# Side-chain replacements in a minibinder against a ThiS family protein

The target was a bacterial ThiS family protein.

Target sequence: MSVRIRVHPLLQELAKDQEIVEIEGENVGECLWNLDKKIPGMAENLFDRNGKLLKHIEIFVNGKTAFPNELTTVVTDGDEISLLILLAGG

Starting binder sequence: SAELRRLAKLYVETLESLSELMIIHEMSRRAEPDGESDRRFSAAFSRLLGNLGSIARQMERVINQ

All structures and binding effects described here were predicted by computation, and none was measured in an experiment.

## Design 1: Glu36Thr

Glu36, in the binder's second helix, rested against target Thr65 and was replaced with threonine. In predicted binding, the variant underperformed its parent, the starting binder.

Thr36 made no lasting contact with the target, although binder Glu32 now packed against target Lys64 and binder Ser37 against target Thr65. Threonine was probably too short to stand in for glutamate, and it was dropped.

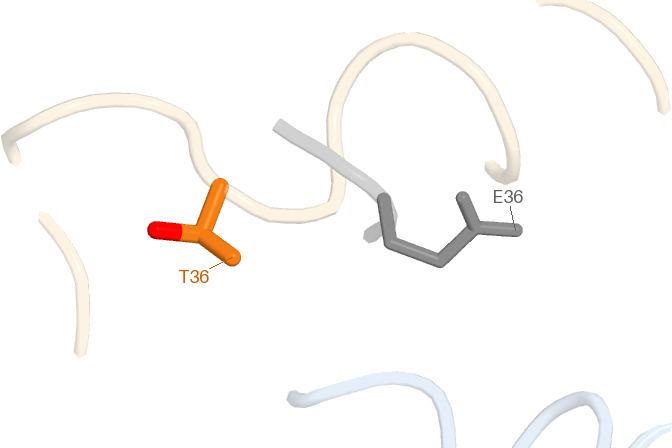
Glu36Thr, with the old binder overlaid on the new pose, the old side chain gray and the new one orange; target residues, blue in close-ups, were too distant to draw. Here and below, any dashes link polar atoms that lie close in one sampled model; a bond that most other predictions lack is treated as absent in the text.

## Design 2: Ala44Glu

Ala44, in the second helix, touched target Leu86 and became glutamate. The predicted call was a large reduction in binding.

The variant could not be placed reliably on the target. A likely cause was the arrival of a longer, charged side chain beside a nonpolar one, where it would shed water without gaining a partner. Alanine stayed.

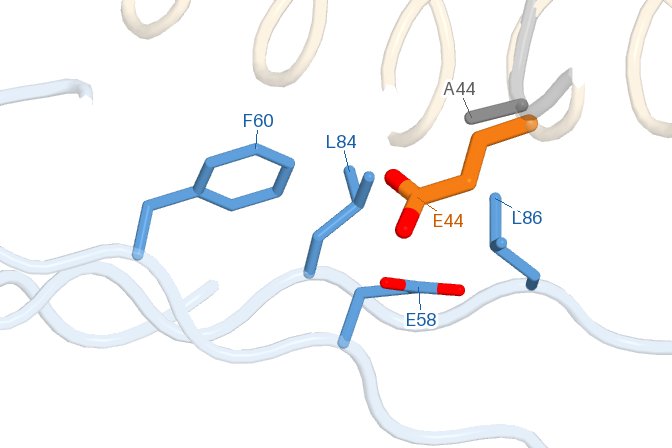
Ala44Glu overlaid on the parent's pose, with target Glu58, Phe60, Leu84 and Leu86.

## Design 3: Arg40Ile

Arg40, in the second helix, formed a salt bridge with target Glu58 and lay against target Thr65 and Phe67. With isoleucine there, the variant was predicted to bind far less strongly than the parent.

No dependable bound structure emerged. Isoleucine lacks both the reach and the positive charge needed to pair with a glutamate, which plausibly explained the loss. Arginine was retained.

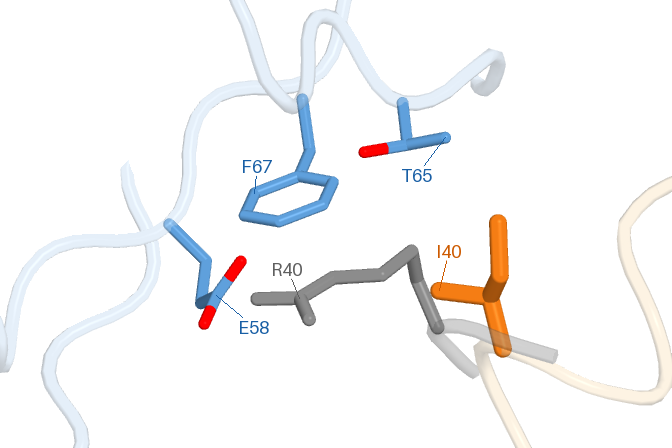
Arg40Ile with target Glu58, Thr65 and Phe67.

## Design 4: Glu36His

Binder Glu36, the neighbor of target Thr65, was next replaced with histidine. Per the model, this probably lowered affinity a great deal.

The binding geometry became uncertain. Since threonine had also fared poorly, the position may have needed glutamate's flexibility or negative charge, though its modest contact did not explain so large an effect. The parent was unchanged.

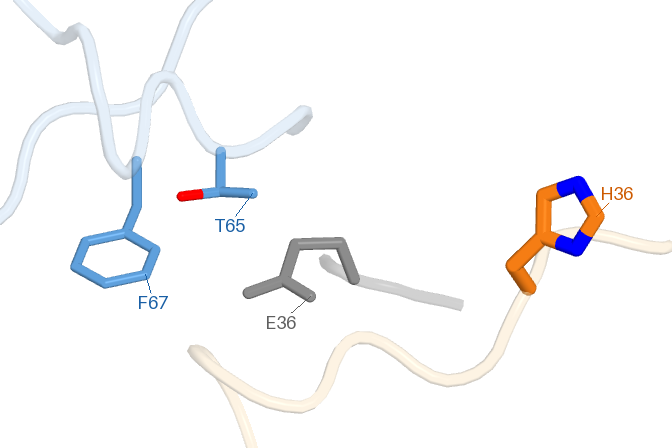
Glu36His overlaid on the parent's pose, with target Thr65 and Phe67.

## Design 5: Glu20Val and Arg47Lys

Glu20, in the first helix, lay against target His8 and Pro9 and became valine. Arg47, in the second, met target Leu86 and became lysine. The variant was predicted to bind about as well as the parent.

Val20 kept the old neighbors and added target Leu84, while Lys47 stayed on target Leu86. Binder Ser28 lost its hydrogen bond to the backbone of target Gly63. Small gains and losses may have cancelled, and neither replacement was carried forward.

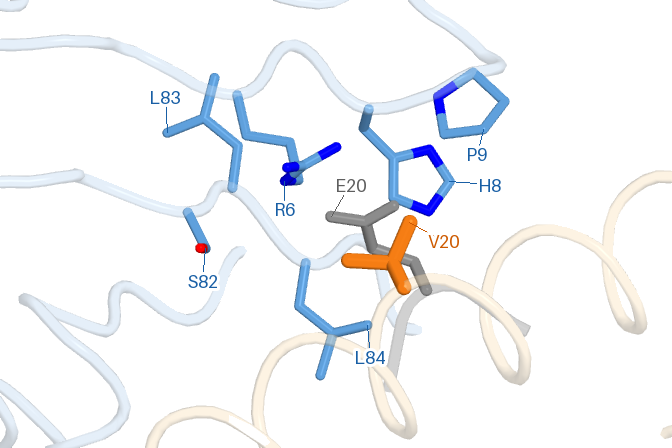
Glu20Val with target Arg6, His8, Pro9, Ser82, Leu83 and Leu84.

## Design 6: Leu10Ser

The binder's Leu10, in the first helix, only grazed target Ala88, Gly89 and Gly90. With serine in its place, computed binding paralleled that of the parent.

Ser10 had no persistent partner on the target. Giving up a large nonpolar side chain at no evident cost suggested that it had contributed little to the interface. The parent stayed as it was.

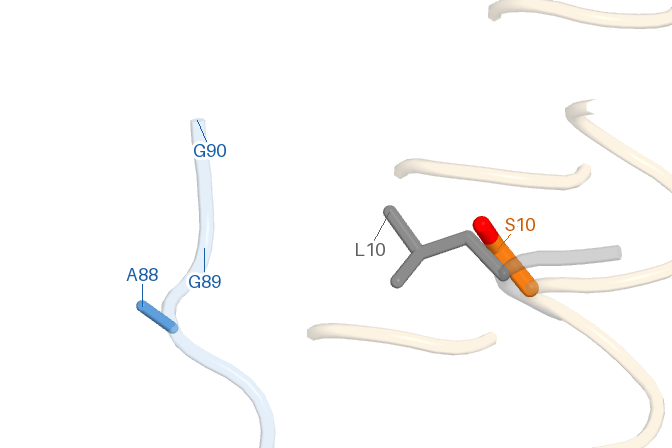
Binder Leu10Ser with target Ala88, Gly89 and Gly90.

## Design 7: Arg40Asn

Asparagine replaced binder Arg40, which paired with target Glu58 and leaned on target Thr65 and Phe67. The prediction was sharply reduced binding.

The model settled on no trustworthy complex. A short polar residue had now done as badly as a nonpolar one, implying that arginine's length, charge or both mattered. The replacement was discarded.

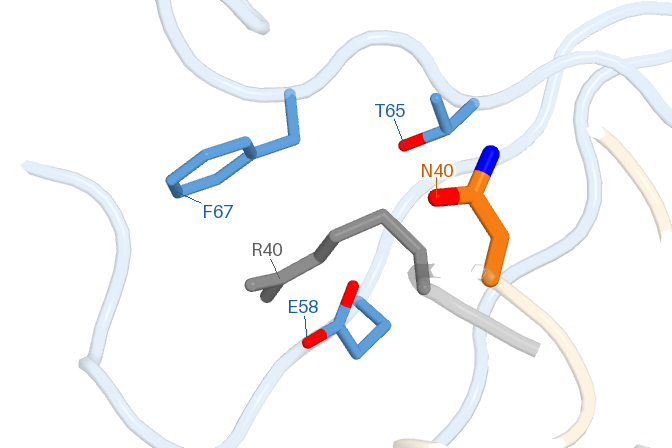
Arg40Asn overlaid on the parent's pose, with target Glu58, Thr65 and Phe67.

## Design 8: Met27Gln and Asn51Leu

Met27, in the first helix, touched target Asn62 and became glutamine. Asn51, in the second, hydrogen-bonded to the backbone of target Leu87 and Gly89, also resting on the latter, and became leucine. The variant was expected to bind much less strongly than the parent.

Its position on the target was unresolved. A leucine side chain cannot hydrogen-bond to the target's C-terminal tail, a plausible cause, but Met27Gln could have contributed. Both were set aside.

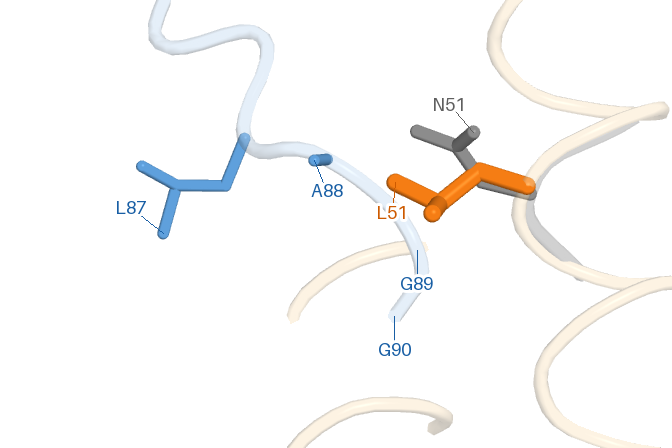
Asn51Leu overlaid on the parent's pose, with target Leu87, Ala88, Gly89 and Gly90.

## Design 9: Ser17Leu and Arg40Leu

Ser17, in the first helix, hydrogen-bonded to target His8 and the backbone of target Ile85. It became leucine, as did binder Arg40, the partner of target Glu58. According to the model, the pair probably lowered affinity severely.

No reliable arrangement was found. Each helix had given up a polar anchor, and their shares of the damage could not be separated. Neither leucine was kept.

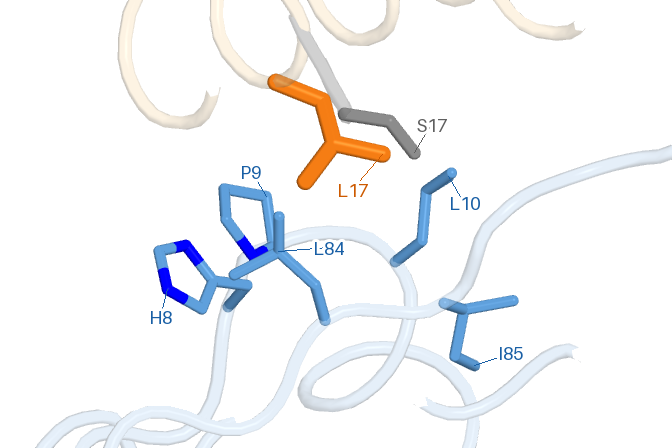
Ser17Leu with target His8, Pro9, Leu10, Leu84 and Ile85.

## Design 10: Ser37Tyr

Ser37, in the second helix, hydrogen-bonded to the backbone of target Thr65 and was replaced with tyrosine. The variant probably bound far worse, by the model's estimate.

The complex could not be modelled with confidence. Tyrosine carries its hydroxyl beyond a bulky ring, which likely could not fit where serine had approached the target's loop. Serine remained.

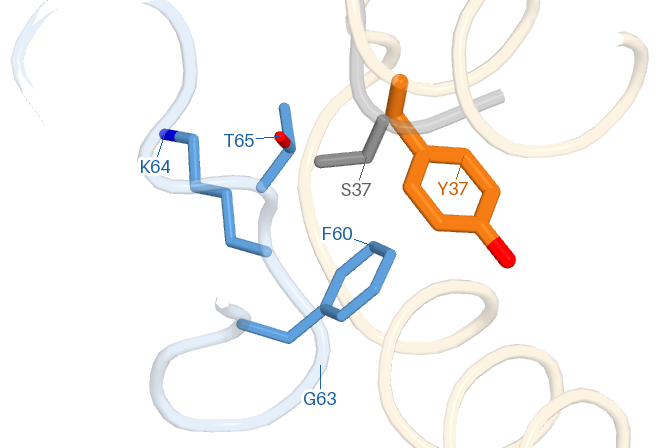
Ser37Tyr with target Phe60, Gly63, Lys64 and Thr65.

## Design 11: Thr14Asn

Thr14, in the first helix, had no consistent contact with the target and became asparagine. The variant's predicted binding outperformed the parent's.

Asn14 formed a hydrogen bond to the backbone of target Ala88. Its amide extends farther than threonine's hydroxyl, apparently far enough to engage the target's tail. This design became the parent.

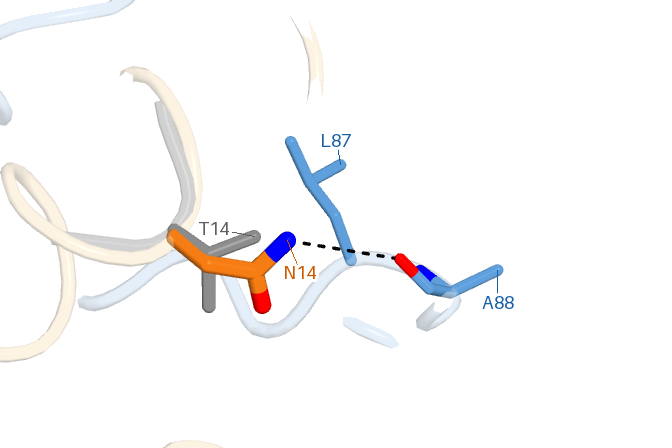
Thr14Asn with target Leu87 and Ala88.

## Design 12: Ser17Trp and Ile55His

Tryptophan replaced binder Ser17, which bonded to target His8 and Ile85. Histidine replaced Ile55, which lay against target Gly89 from the second helix. The predicted call was a steep drop in binding.

No convincing bound structure resulted. As with Ser17Leu, a bulky residue may have crowded a tight polar site, although position 17 was not changed alone in either design. Both replacements were rejected.

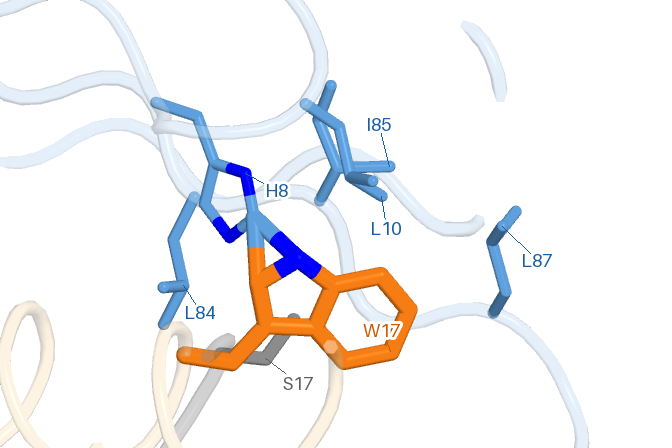
Ser17Trp with target His8, Leu10, Leu84, Ile85 and Leu87.

## Design 13: Ser37Thr and Leu48Ile

In the second helix, Ser37, bonded to the backbone of target Thr65, became threonine, and Leu48, in contact with target Leu86, became isoleucine. The variant was predicted to bind more strongly than the parent.

Thr37 preserved the hydrogen bond and also packed against target Thr65. Ile48 stayed on target Leu86, and binder Met27 reached target Glu80. Threonine's methyl group may have added packing where tyrosine had been too large, but neither replacement could be credited alone. Both joined Asn14 in the new parent.

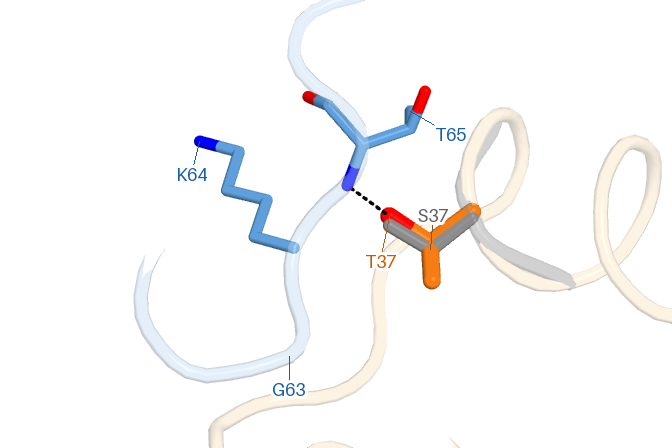
Ser37Thr with target Gly63, Lys64 and Thr65.

## Design 14: Phe41Ile

Phe41, in the second helix, sat against target Phe60 and was replaced with isoleucine. Per the model, this probably boosted affinity.

Ile41 still met target Phe60, and binder Thr37 gained contact with target Lys64. Binder Met27 left target Glu80, and binder Ser28 lost its hydrogen bond to target Gly63. The smaller nonpolar side chain may have let the helix seat better, though these mixed changes gave no clear explanation. Ile41 was carried forward.

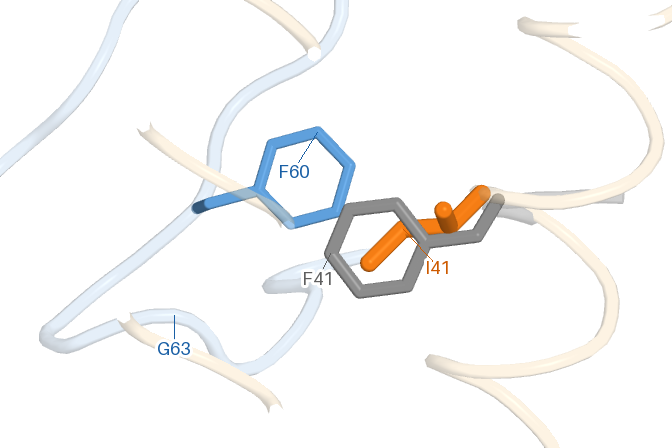
Phe41Ile with target Phe60 and Gly63.

## Design 15: Arg40Leu and Asn51Phe

Leucine replaced binder Arg40, salt-bridged to target Glu58, and phenylalanine replaced binder Asn51, bonded to the backbone of target Leu87 and Gly89. In modelled binding, the variant underperformed the parent.

Leu40 still touched target Thr65 and Phe67, and Phe51 lay along target Leu87, Ala88 and Gly89, but the salt bridge and the asparagine's hydrogen bonds were gone. Binder Arg47 lost a backbone hydrogen bond to target Leu87, and binder Gln58 its packing against target Gly90, while binder Ser28 regained its bond to target Gly63. Nonpolar contact seemingly could not make up for the polar links, and the parent stood.

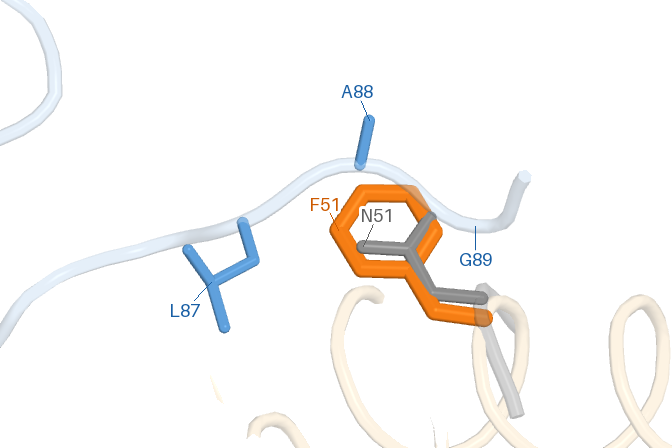
Asn51Phe with target Leu87, Ala88 and Gly89.

## Design 16: Glu16Met

Glu16, in the first helix, rested on target Pro9 and became methionine. The prediction was essentially no change in binding.

Met16 touched target Leu10 as well as Pro9. The added contact may have been too exposed to matter, and the replacement was not adopted.

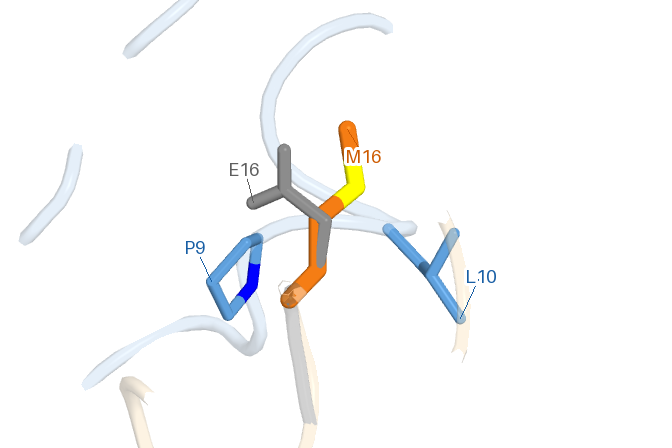
Glu16Met with target Pro9 and Leu10.

## Design 17: Glu13Leu and Arg40Asn

Glu13, in the first helix, contacted target Leu10 and became leucine. Binder Arg40, spanning target Glu58, Thr65 and Phe67, became asparagine. The variant was computed to bind far less strongly than the parent.

Leu13 touched target Leu10 and Leu87, but Asn40 kept only target Thr65. Binder Asn14 stopped packing against target Leu87 and moved its hydrogen bond there from Ala88. Binder Glu20 left target His8, while binder Ile24 and Met27 picked up target Gly63 and Glu80, respectively. Arg40Asn was the likelier cause, having been costly alone, and neither replacement was kept.

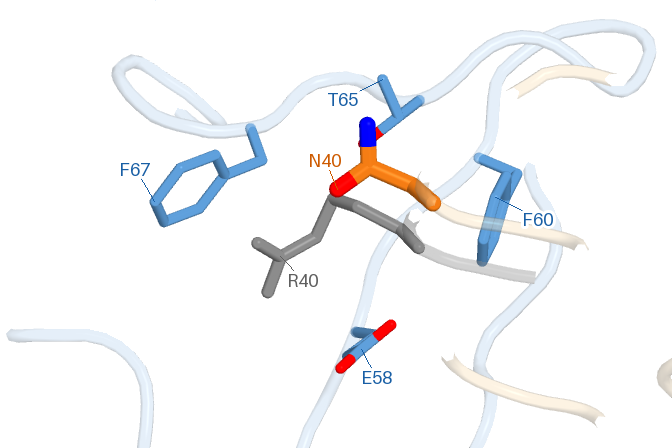
Arg40Asn with target Glu58, Phe60, Thr65 and Phe67.

## Design 18: Asn14Met and Ser28Leu

Binder Asn14, which touched target Leu87 and bonded to the backbone of target Ala88, became methionine. Ser28, in the first helix beside target Gly63, became leucine. The model indicated that affinity probably fell sharply.

The variant had no well-defined placement. Methionine could not reproduce the amide's hydrogen bond, and leucine may have collided with the target's loop, so either could have been responsible. The parent was retained.

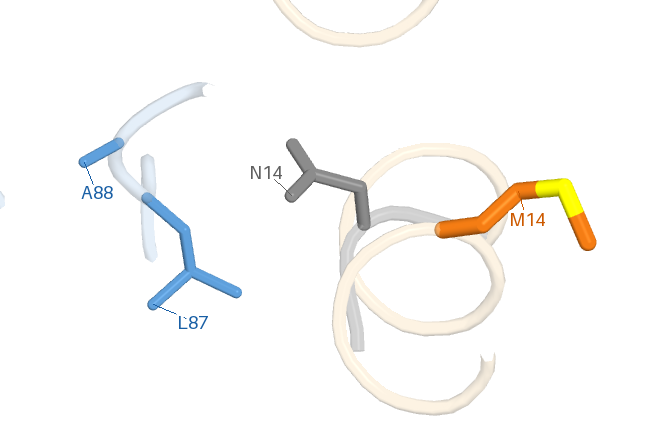
Asn14Met overlaid on the parent's pose, with target Leu87 and Ala88.

## Design 19: Ile24Thr

Ile24, in the first helix, packed against the target's strand residues Phe60 and Ser82 and was replaced with threonine. The variant probably bound worse, according to the prediction.

Thr24 held on to target Phe60 but lost Ser82. The smaller, more polar side chain presumably covered this surface less well, and isoleucine stayed.

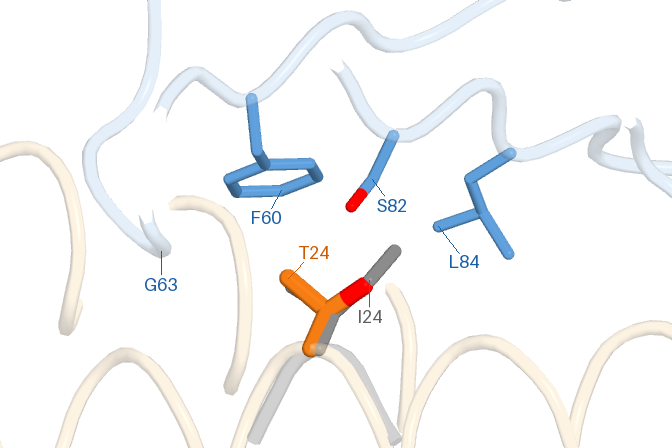
Ile24Thr with target Phe60, Gly63, Ser82 and Leu84.

## The best design

Design 14 was the best overall, carrying Thr14Asn, Ser37Thr, Phe41Ile and Leu48Ile. It was predicted to bind far better than the starting binder, and its interface was modelled with confidence.

Final sequence: SAELRRLAKLYVENLESLSELMIIHEMSRRAEPDGETDRRISAAFSRILGNLGSIARQMERVINQ

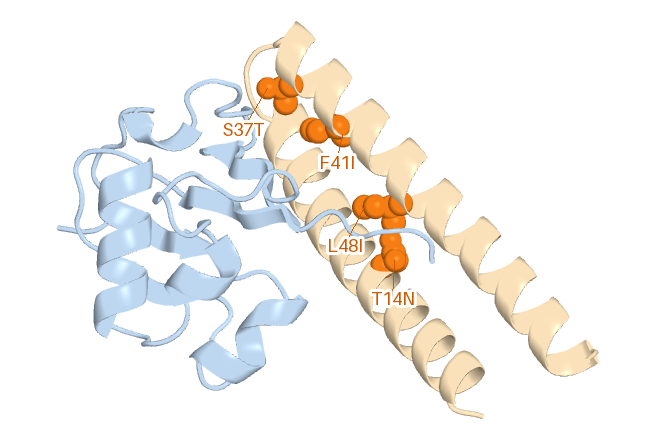
The whole final complex, with the target pale blue, the binder pale orange and the side chains that differ from the start as orange spheres.

## What this target wants from a binder

The predictions favored polar side chains that could reach the target's backbone. Binder Asn14 and Asn51 held the tail from Leu87 to Gly89, supported by binder Arg47, Ser54 and Gln58. Small hydroxyl residues suited binder position 17, where serine bonded to target His8 and Ile85, and position 37, where threonine bonded to target Thr65. The clearest preference was for arginine at binder position 40, opposite target Glu58, since every design without it fared worse.

Alongside these anchors, the predictions favored medium-sized nonpolar side chains: binder Ile24 and Ile41 on target Phe60, binder Leu21 on target Leu84, and binder Ile48 on target Leu86. Glutamate was the best residue tried at binder position 36, whereas positions 10, 16, 20 and 47 tolerated the replacements tested.

The predictions argued against glutamate at binder position 44, a large ring at 37 and a smaller polar residue at 24. They also disfavored bulk at 17 and 28 and nonpolar residues at 14 and 51, although that evidence came only from paired replacements.